# Mutational analysis of a minibinder against a Variovorax GAF domain

A surface that mixes exposed hydrocarbon with charges of both signs poses a double problem: a binder must cover the nonpolar groups without leaving the charged ones stripped of water and unpaired. The site studied here, on a GAF domain-containing protein from an unclassified Variovorax, was of this kind, with leucine, phenylalanine and valine lying among arginines and acidic residues.

Target sequence: MGLPRTLQTLSSILDAEGPSNGLAFLNEGVLHRYSAIYRLSGLTLKNVLLHDKAGKLRPEYLAAIPFDSSYCQFVVRDGQFRTDNSAADTRLRGYSYPSIALSYHSVPILNPSGEIWGTLSHFDTAALPLPDDEFALLKGAAPLLASFLVEP

Starting minibinder, 93 residues: GRRRRRERRFKDRLFAEALVQLKRAARDDEELSRFLDFSIGWVRRDGNLRQLLRLLAQMAREDPRIRPVFDALRERFPEEFRAFREAEARRRR

Here is the predicted structure of the unmutated complex.
Amino acid sequence: MGLPRTLQTLSSILDAEGPSNGLAFLNEGVLHRYSAIYRLSGLTLKNVLLHDKAGKLRPEYLAAIPFDSSYCQFVVRDGQFRTDNSAADTRLRGYSYPSIALSYHSVPILNPSGEIWGTLSHFDTAALPLPDDEFALLKGAAPLLASFLVEP
Amino acid sequence: GRRRRRERRFKDRLFAEALVQLKRAARDDEELSRFLDFSIGWVRRDGNLRQLLRLLAQMAREDPRIRPVFDALRERFPEEFRAFREAEARRRR
Repeated sequence: MGLPRTLQTLSSILDAEGPSNGLAFLNEGVLHRYSAIYRLSGLTLKNVLLHDKAGKLRPEYLAAIPFDSSYCQFVVRDGQFRTDNSAADTRLRGYSYPSIALSYHSVPILNPSGEIWGTLSHFDTAALPLPDDEFALLKGAAPLLASFLVEP
Repeated sequence: GRRRRRERRFKDRLFAEALVQLKRAARDDEELSRFLDFSIGWVRRDGNLRQLLRLLAQMAREDPRIRPVFDALRERFPEEFRAFREAEARRRR
């Protein structure tokens, strides 16, 4: 049995080891290959941190994503966004999104004024569910990560 | 009610048309044109104009191509922008 899957544990890891290891901790409890932090910069989502379960170098196509072709558009609209399989998700009809990422579960990271600074996500090229407890952990993790990443 | 919904739909259509006109002016900028297509779709599909305005205001601070779009919309829709500014002031308090 690994470390408890709690915000208290995450906070300890962030304080002792930093946000890259915090993101790795978040990823350890889920099936998704990737967990990531993207920052909304103008019209573009730019990758700030990526955890790859397979330990590979980040492919160039994950470095930056246009906002209008990202899942972040739904995070801004709805306050979060979850899909187990974007290819089967009729809510996405008529939108542009990164179809190679079949599963995507994400929450906003907010700046102090309440504006979206970026996203915290789990995603994979395979269709995968995310247990509700792990999504709840992701939601609670975003403000903790914001304190390390977002300038006051 | 029914009258209020019709008035909002009419205003959303006027706002969407203004975005179409701005997209036409931006046709040589593929990235901006795609974003304006997104914005048109937002107004037509979702109708949450305040959320779109907040996003535009935020993007305009970092991307100079968005500022003229934001300013043109503000000039044309002063009442909607006043409501937006009031809502943003309440949120920050």

All structures and changes in binding described here were predicted by computation, and none was measured.

The starting binder met the target mainly through helices 2 and 3. Its Phe35, Phe38, Leu55 and Met59 gathered around target Phe67, while its Arg34, Asp46, Arg61 and Glu62 formed salt bridges with target Asp68, Arg77, Glu115 and Arg39, respectively. Each mutant was made from, and compared with, the best design at that point, called the parent.

## Helices 2 and 3 around target Arg77

The mutant combining Asp46Trp and Gln58Val ranked far lower than the parent. Binder Asp46, in helix 2, had paired with target Arg77, and Gln58, in helix 3, had hydrogen-bonded to the backbone of target Ile116. Neither new side chain could reproduce these interactions, but the mutant could not be placed reliably on the target, and the cause remained unresolved.

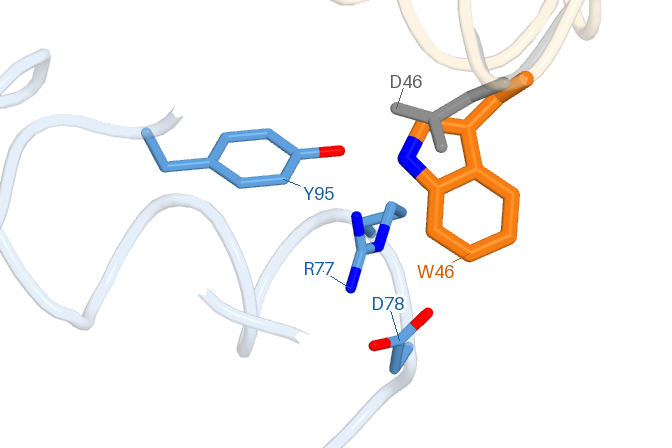
Asp46Trp, overlaid on the parent's pose, with the old side chain gray, the new one orange and target Arg77, Asp78 and Tyr95 blue. Dashes in these pictures mark polar contacts in a single prediction; the text counts only contacts that most of the models share.

Gln51Asp with Met59Ser, both in helix 3, also ranked far lower. Binder Gln51 had hydrogen-bonded to the backbone of target Arg77, and Met59 had rested against target Leu40, Gly42, Leu43 and Phe67. No dependable binding geometry emerged. Serine was probably too small and polar to cover that hydrophobic patch, although the new charge at position 51 may have contributed.

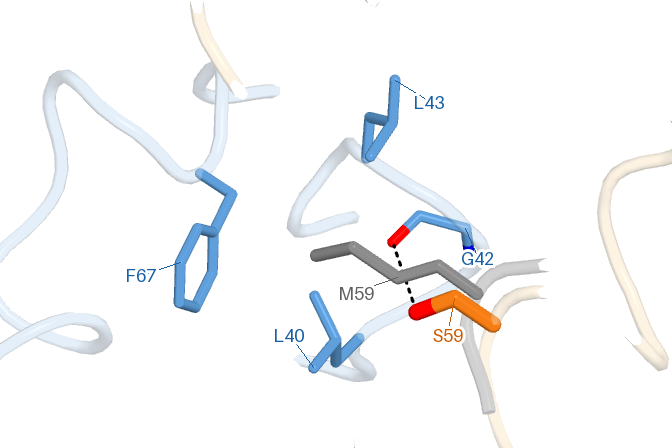
Met59Ser with target Leu40, Gly42, Leu43 and Phe67.

Together, Asp46Trp, Gln51Val and Phe77Leu left the ranking about unchanged. Binder Trp46 gave up the salt bridge but lay against target Phe74, Arg77 and Tyr95, while Val51 exchanged the backbone hydrogen bond for contact with target Val76. Binder position 77, in a loop, made no lasting target contact in either form. The new nonpolar contacts may have offset the polar losses, and the parent was retained.

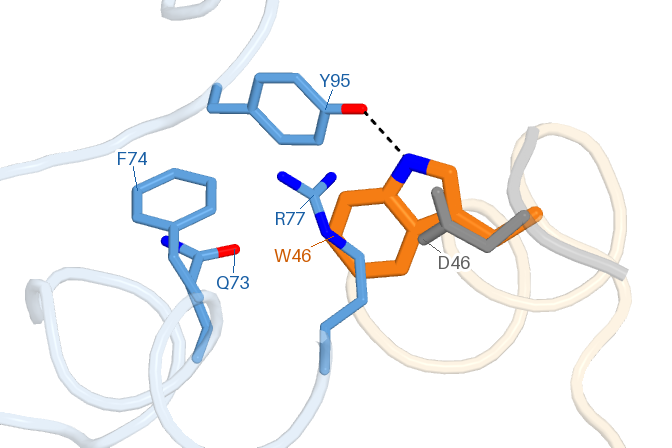
Asp46Trp with target Gln73, Phe74, Arg77 and Tyr95.

## The scaffold and the charges at target Asp68 and Arg39

Asp12Glu in helix 1 and Leu52Ile in helix 3 gave a mutant that ranked about level with the parent and was not kept. Both mutations were conservative, and neither position engaged the target. Contacts shifted elsewhere without evident net effect: binder Arg45, for example, left target Tyr95 and formed a salt bridge with target Asp78.

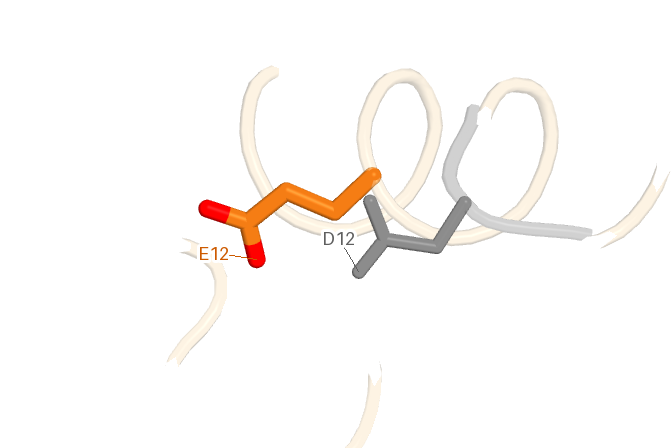
Asp12Glu, with no target residue near enough to be drawn.

The triple mutant Arg34Glu, Leu55Val and Glu62Ile ranked far lower. It reversed the helix 2 charge that had paired with target Asp68, shortened a helix 3 side chain that had reached target Phe67, and removed the partner of target Arg39. Repulsion and lost pairing were plausible causes, but the bound arrangement was too uncertain to show the new contacts.

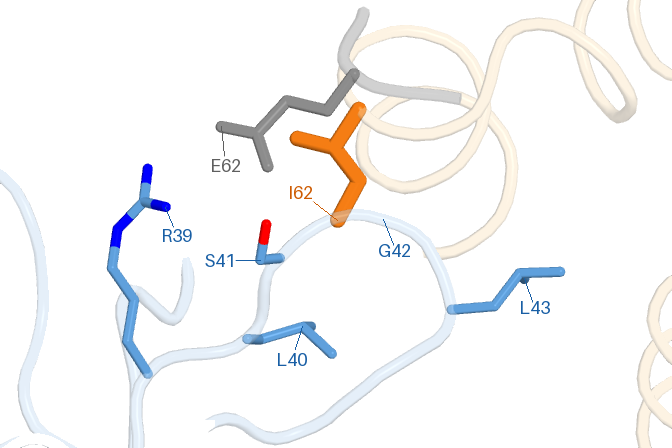
Glu62Ile, overlaid on the parent's pose, with target Arg39, Leu40, Ser41, Gly42 and Leu43.

Arg34Lys alone lowered the ranking. Lysine preserved the positive charge that had faced target Asp68, yet the binder no longer adopted a well-defined position. This suggested that charge was insufficient here, and that arginine's longer reach or its flat guanidinium group, which can form paired hydrogen bonds with a carboxylate, mattered.

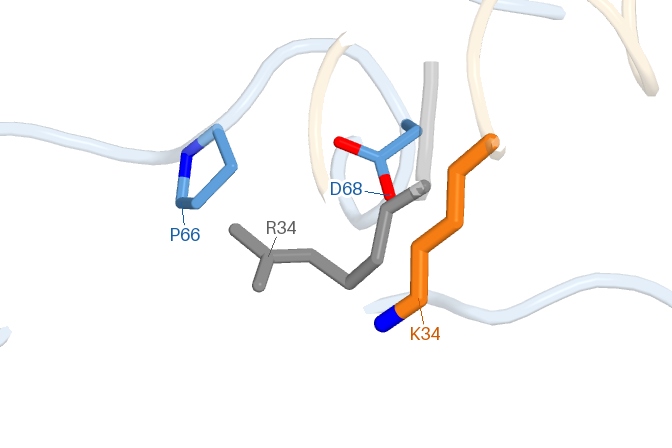
Arg34Lys with target Pro66 and Asp68.

Glu62Gln, Asp63Tyr and Arg91Lys, introduced together, ranked lower. In the parent, Glu62 had paired with target Arg39 and hydrogen-bonded to the Gly42 backbone. Binder Asp63, in a loop, had only grazed the target, and Arg91, in helix 5, had bonded to the backbone of target Ser113. Glutamine kept glutamate's size without its charge, so a lost salt bridge was one explanation, though no trustworthy complex was available to support it.

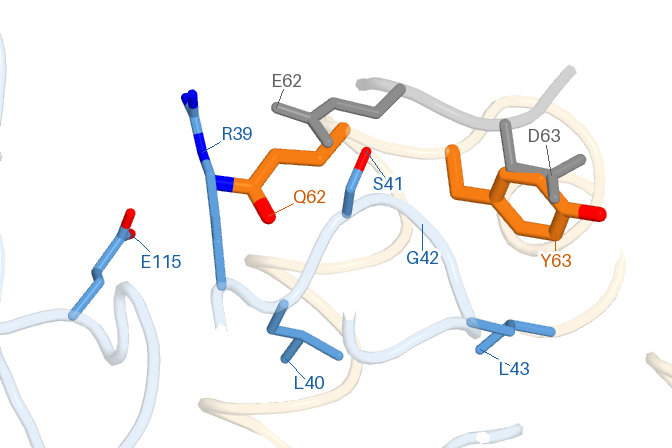
Glu62Gln and Asp63Tyr with target Arg39 through Leu43 and Glu115.

With Arg34Ser and Glu62Phe, the design ranked far below the parent. The mutations removed the binder's charged partners for target Asp68 and Arg39, and its placement became uncertain. Neither a short hydroxyl side chain nor an aromatic ring could form those salt bridges, which probably explained the fall, although their shares could not be separated.

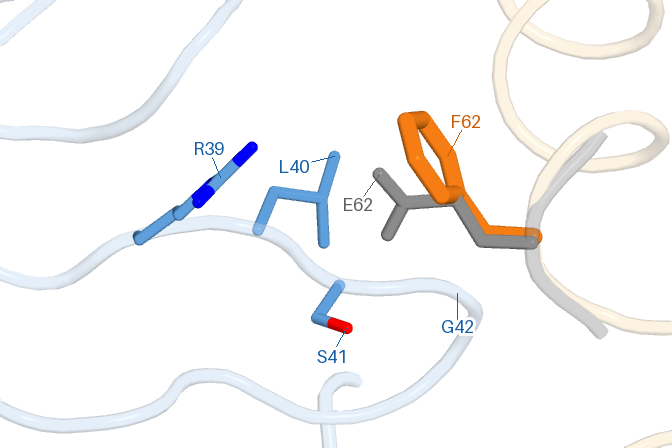
Glu62Phe with target Arg39, Leu40, Ser41 and Gly42.

## Helix 3 between target Val76 and Glu115

Gln51Val combined with Ala57Arg ranked far higher, and this mutant became the parent. Binder Val51 lost glutamine's hydrogen bond to the target Arg77 backbone and brushed Val76. Binder Arg57 just reached target Glu115, which alanine had not contacted. Both pairings were chemically suitable, nonpolar with nonpolar and positive with negative, but such light contacts did not explain the size of the gain. Neither mutation was tested alone.

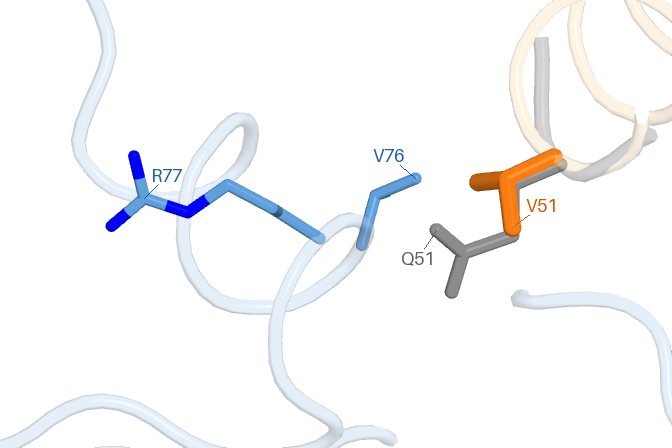
Gln51Val with target Val76 and Arg77.

The single mutation Gln58Val ranked higher than this new parent and was carried forward. Valine stayed against target Glu115 but gave up the hydrogen bond to the Ile116 backbone, and binder Glu88 came near the like-charged Glu115. These changes offered no clear reason for the gain. A compact nonpolar side chain may have cost less to bury than a flexible amide. The result also showed that a mutation from a poorly ranked combination could help in another background.

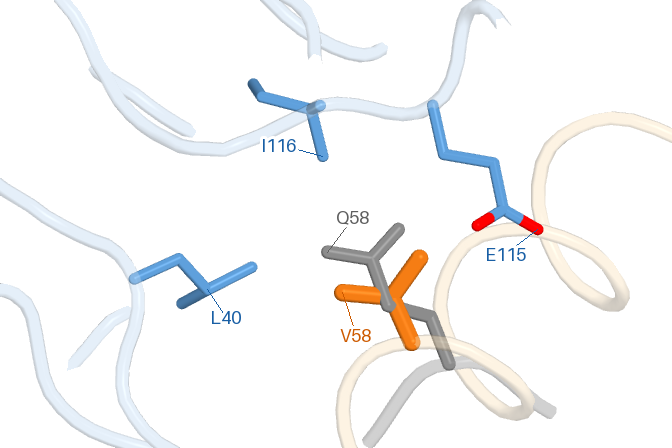
Gln58Val with target Leu40, Glu115 and Ile116.

## The turn between helices 2 and 3 and the supporting scaffold

A mutant carrying Ala16Val, Asp46Trp and Asn48Gln ranked lower. None of these positions had consistently touched the target in this parent, and Val16, in helix 1, remained apart from it. Binder Trp46 now met target Gln73, Phe74, Arg77 and Tyr95, and loop residue Gln48 met target Arg77. However, binder Glu31, Phe35 and Arg54 lost their contacts with target Thr44, Phe67 and Glu115, respectively. The added bulk may have disturbed the fit elsewhere.

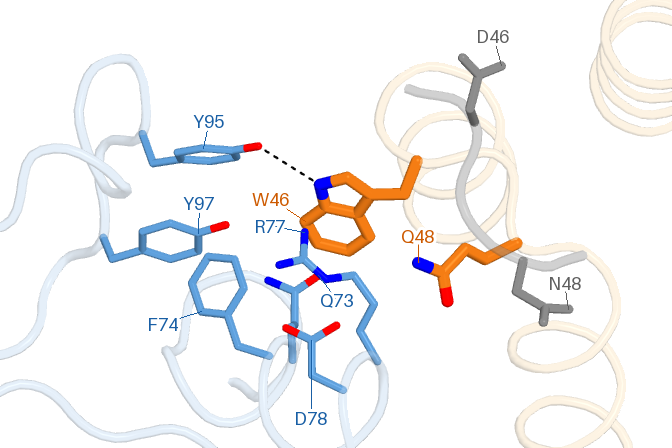
Asp46Trp and Asn48Gln with target Gln73, Phe74, Arg77, Asp78, Tyr95 and Tyr97.

Leu49Thr, Leu56Ile and Phe77Leu together raised the ranking, and all three passed into the parent. The first two lay in helix 3 and the third in a loop, and none engaged the target before or after. Elsewhere, binder Asp46 regained its salt bridge with target Arg77, and Val58 reached target Ile116, suggesting an indirect adjustment of the helices. The same Glu31, Phe35 and Arg54 contacts disappeared as in the preceding mutant, so those losses alone did not determine either outcome.

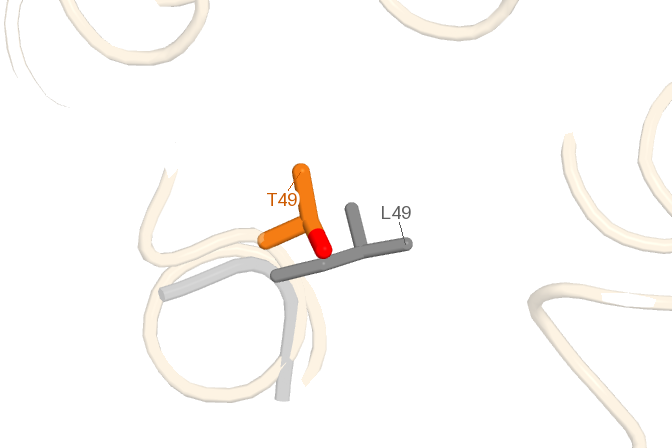
Leu49Thr, with no target residue within drawing distance.

Adding Lys11Ile, Asn48Gln and Glu86Leu made no appreciable difference to the ranking, and they were not retained. Binder positions 11 and 86, in helices 1 and 5, remained out of contact, while Gln48 only skimmed target Arg77 and Asp78. Binder Leu55 lost contact with target Val76 without an evident net cost.

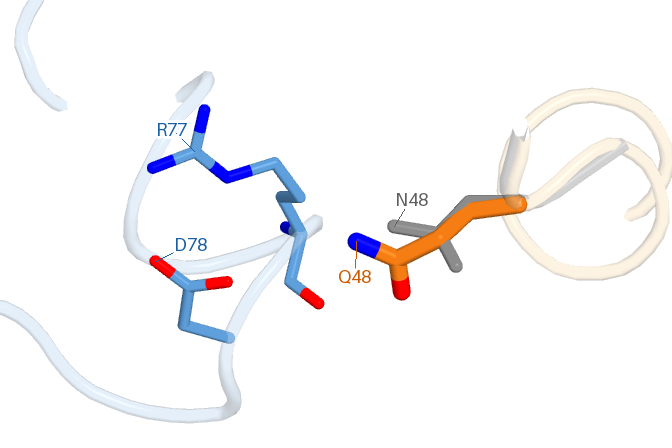
Asn48Gln with target Arg77 and Asp78.

## The face of helix 2 and the polar rim

Phe38Tyr with Arg61Tyr ranked far lower. In helix 2, Tyr38 kept the ring's contacts with target Phe67, Asp68 and Gln73 and added a hydrogen bond to Gln73. In helix 3, Tyr61 lost arginine's salt bridge with target Glu115 and found no replacement. Binder Asp46 also separated from target Arg77, and Met59 from target Leu40. The new hydrogen bond apparently did not compensate, although either mutation could have driven the fall.

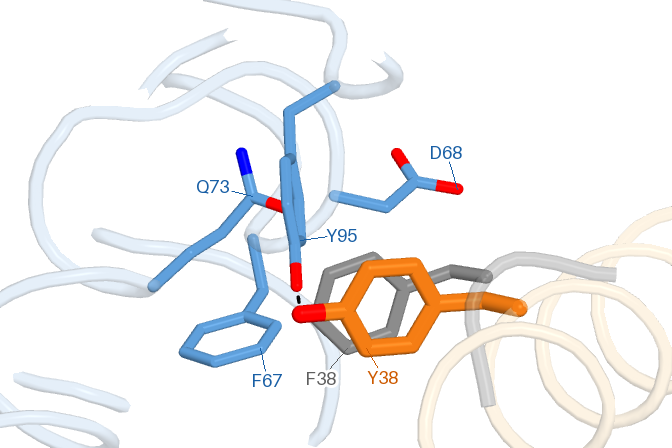
Phe38Tyr with target Phe67, Asp68, Gln73 and Tyr95.

The combination of Phe35Trp, Asp46Glu and Arg91Lys likewise ranked far lower. Binder Phe35 had touched target Leu43, Asp46 had bonded to target Arg77 and Tyr95, and Arg91 had reached the target Ser113 backbone. Each replacement preserved chemical class but altered size or reach, pointing to a requirement for shape at one or more positions. The modelled complex was too uncertain to indicate which.

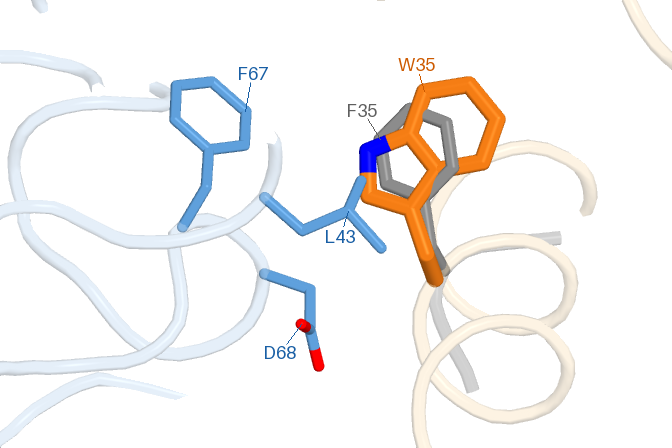
Phe35Trp, overlaid on the parent's pose, with target Leu43, Phe67 and Asp68.

Asp46Trp and Asn48Gln, this time without Ala16Val, ranked lower than the parent. Binder Trp46 lay against target Phe74, Arg77 and Tyr95, and Gln48 made fuller contact with Arg77. In exchange, aspartate's salt bridge to Arg77 and hydrogen bond to Tyr95 were lost. Since this pair had also fared poorly when the parent lacked that bridge, its loss was probably only part of the reason.

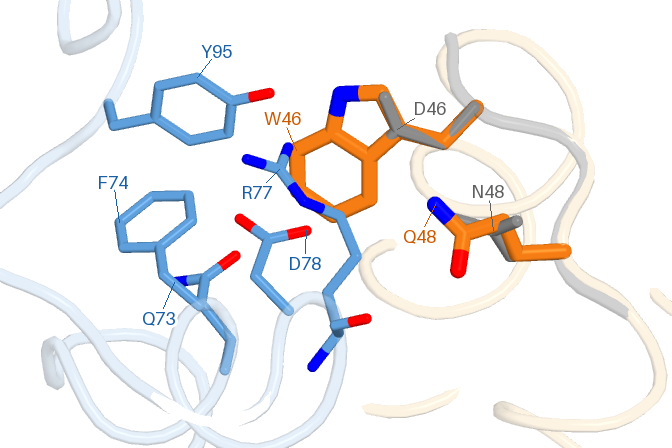
Asp46Trp and Asn48Gln with target Gln73, Phe74, Arg77, Asp78 and Tyr95.

Glu31Gln, Glu62Asn and Asp63Tyr produced a far lower ranking. Binder Glu31, in helix 2, had leaned on target Leu43, Asp63 had lain at the fringe of the same loop, and Glu62 had bonded to target Arg39 and Ser41. The mutant had no reliable orientation on the target. Shorter, neutral asparagine could not maintain the salt bridge, a possible cause shared by every mutant altered at position 62.

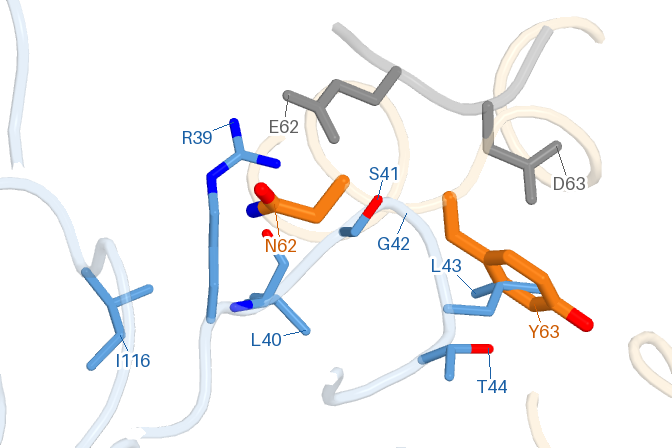
Glu62Asn and Asp63Tyr, overlaid on the parent's pose, with target Arg39 through Thr44 and Ile116.

The mutant with Glu31Ala, Phe38Ser and Arg91Met ranked far lower. Binder Ala31 scarcely reached target Leu43, and Met91 lost the bond to the target Ser113 backbone. Binder Ser38 hydrogen-bonded to target Gln73 but no longer covered Phe67 or Asp68. Although binder Phe35 now touched target Phe67, Val58 left target Ile116. Reduced packing along helix 2 was a plausible contributor.

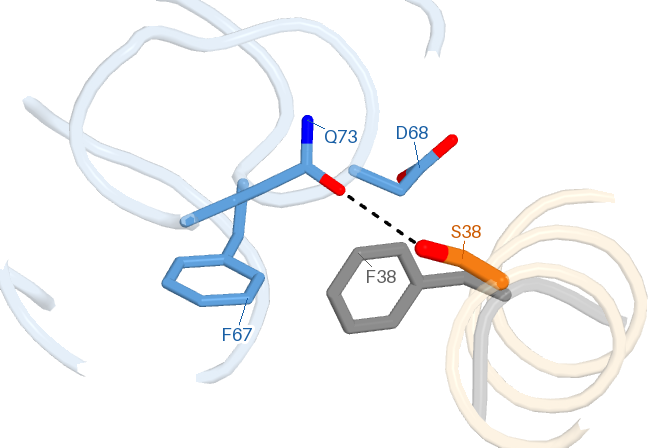
Phe38Ser with target Phe67, Asp68 and Gln73.

## The complete interface

The best design carried Leu49Thr, Gln51Val, Leu56Ile, Ala57Arg, Gln58Val and Phe77Leu. It ranked far higher than the starting binder in predicted binding, and its interface was modelled with confidence. In this complex, binder Val51 rested against target Val76, and Arg57 formed a salt bridge with target Glu115.

Final sequence: GRRRRRERRFKDRLFAEALVQLKRAARDDEELSRFLDFSIGWVRRDGNTRVLLRLIRVMAREDPRIRPVFDALRERLPEEFRAFREAEARRRR

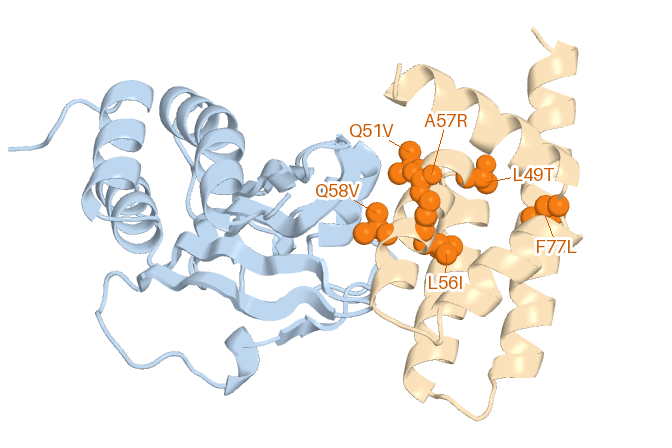
The final complex, with the target pale blue, the binder pale orange and the side chains that differ from the start shown as orange spheres.

The predictions favored a nonpolar center bordered by matched charges. At the center, binder Phe35, Phe38, Leu55, Met59 and Ile66 covered the patch around target Leu43 and Phe67, while compact valines at positions 51 and 58 met target Val76 and Ile116. At the border, the favored design paired binder Arg34 with target Asp68, Asp46 with target Arg77, Glu62 with target Arg39, and Arg57 and Arg61 with target Glu115, while Arg91 reached the target Ser113 backbone. Only the preferences for arginine over lysine at 34 and valine over glutamine at 58 were isolated by single mutations.

The predictions disfavored combinations that removed or reversed these charges, or put serine in place of Phe38 or Met59. No mutant with tryptophan at position 46 ranked higher, despite its broader contact, and an extra hydrogen bond from position 38 did not rescue the mutants that made it. Overall, they favored preserving both the nonpolar cover and the reach of the charged side chains, while allowing adjustments in the scaffold behind them.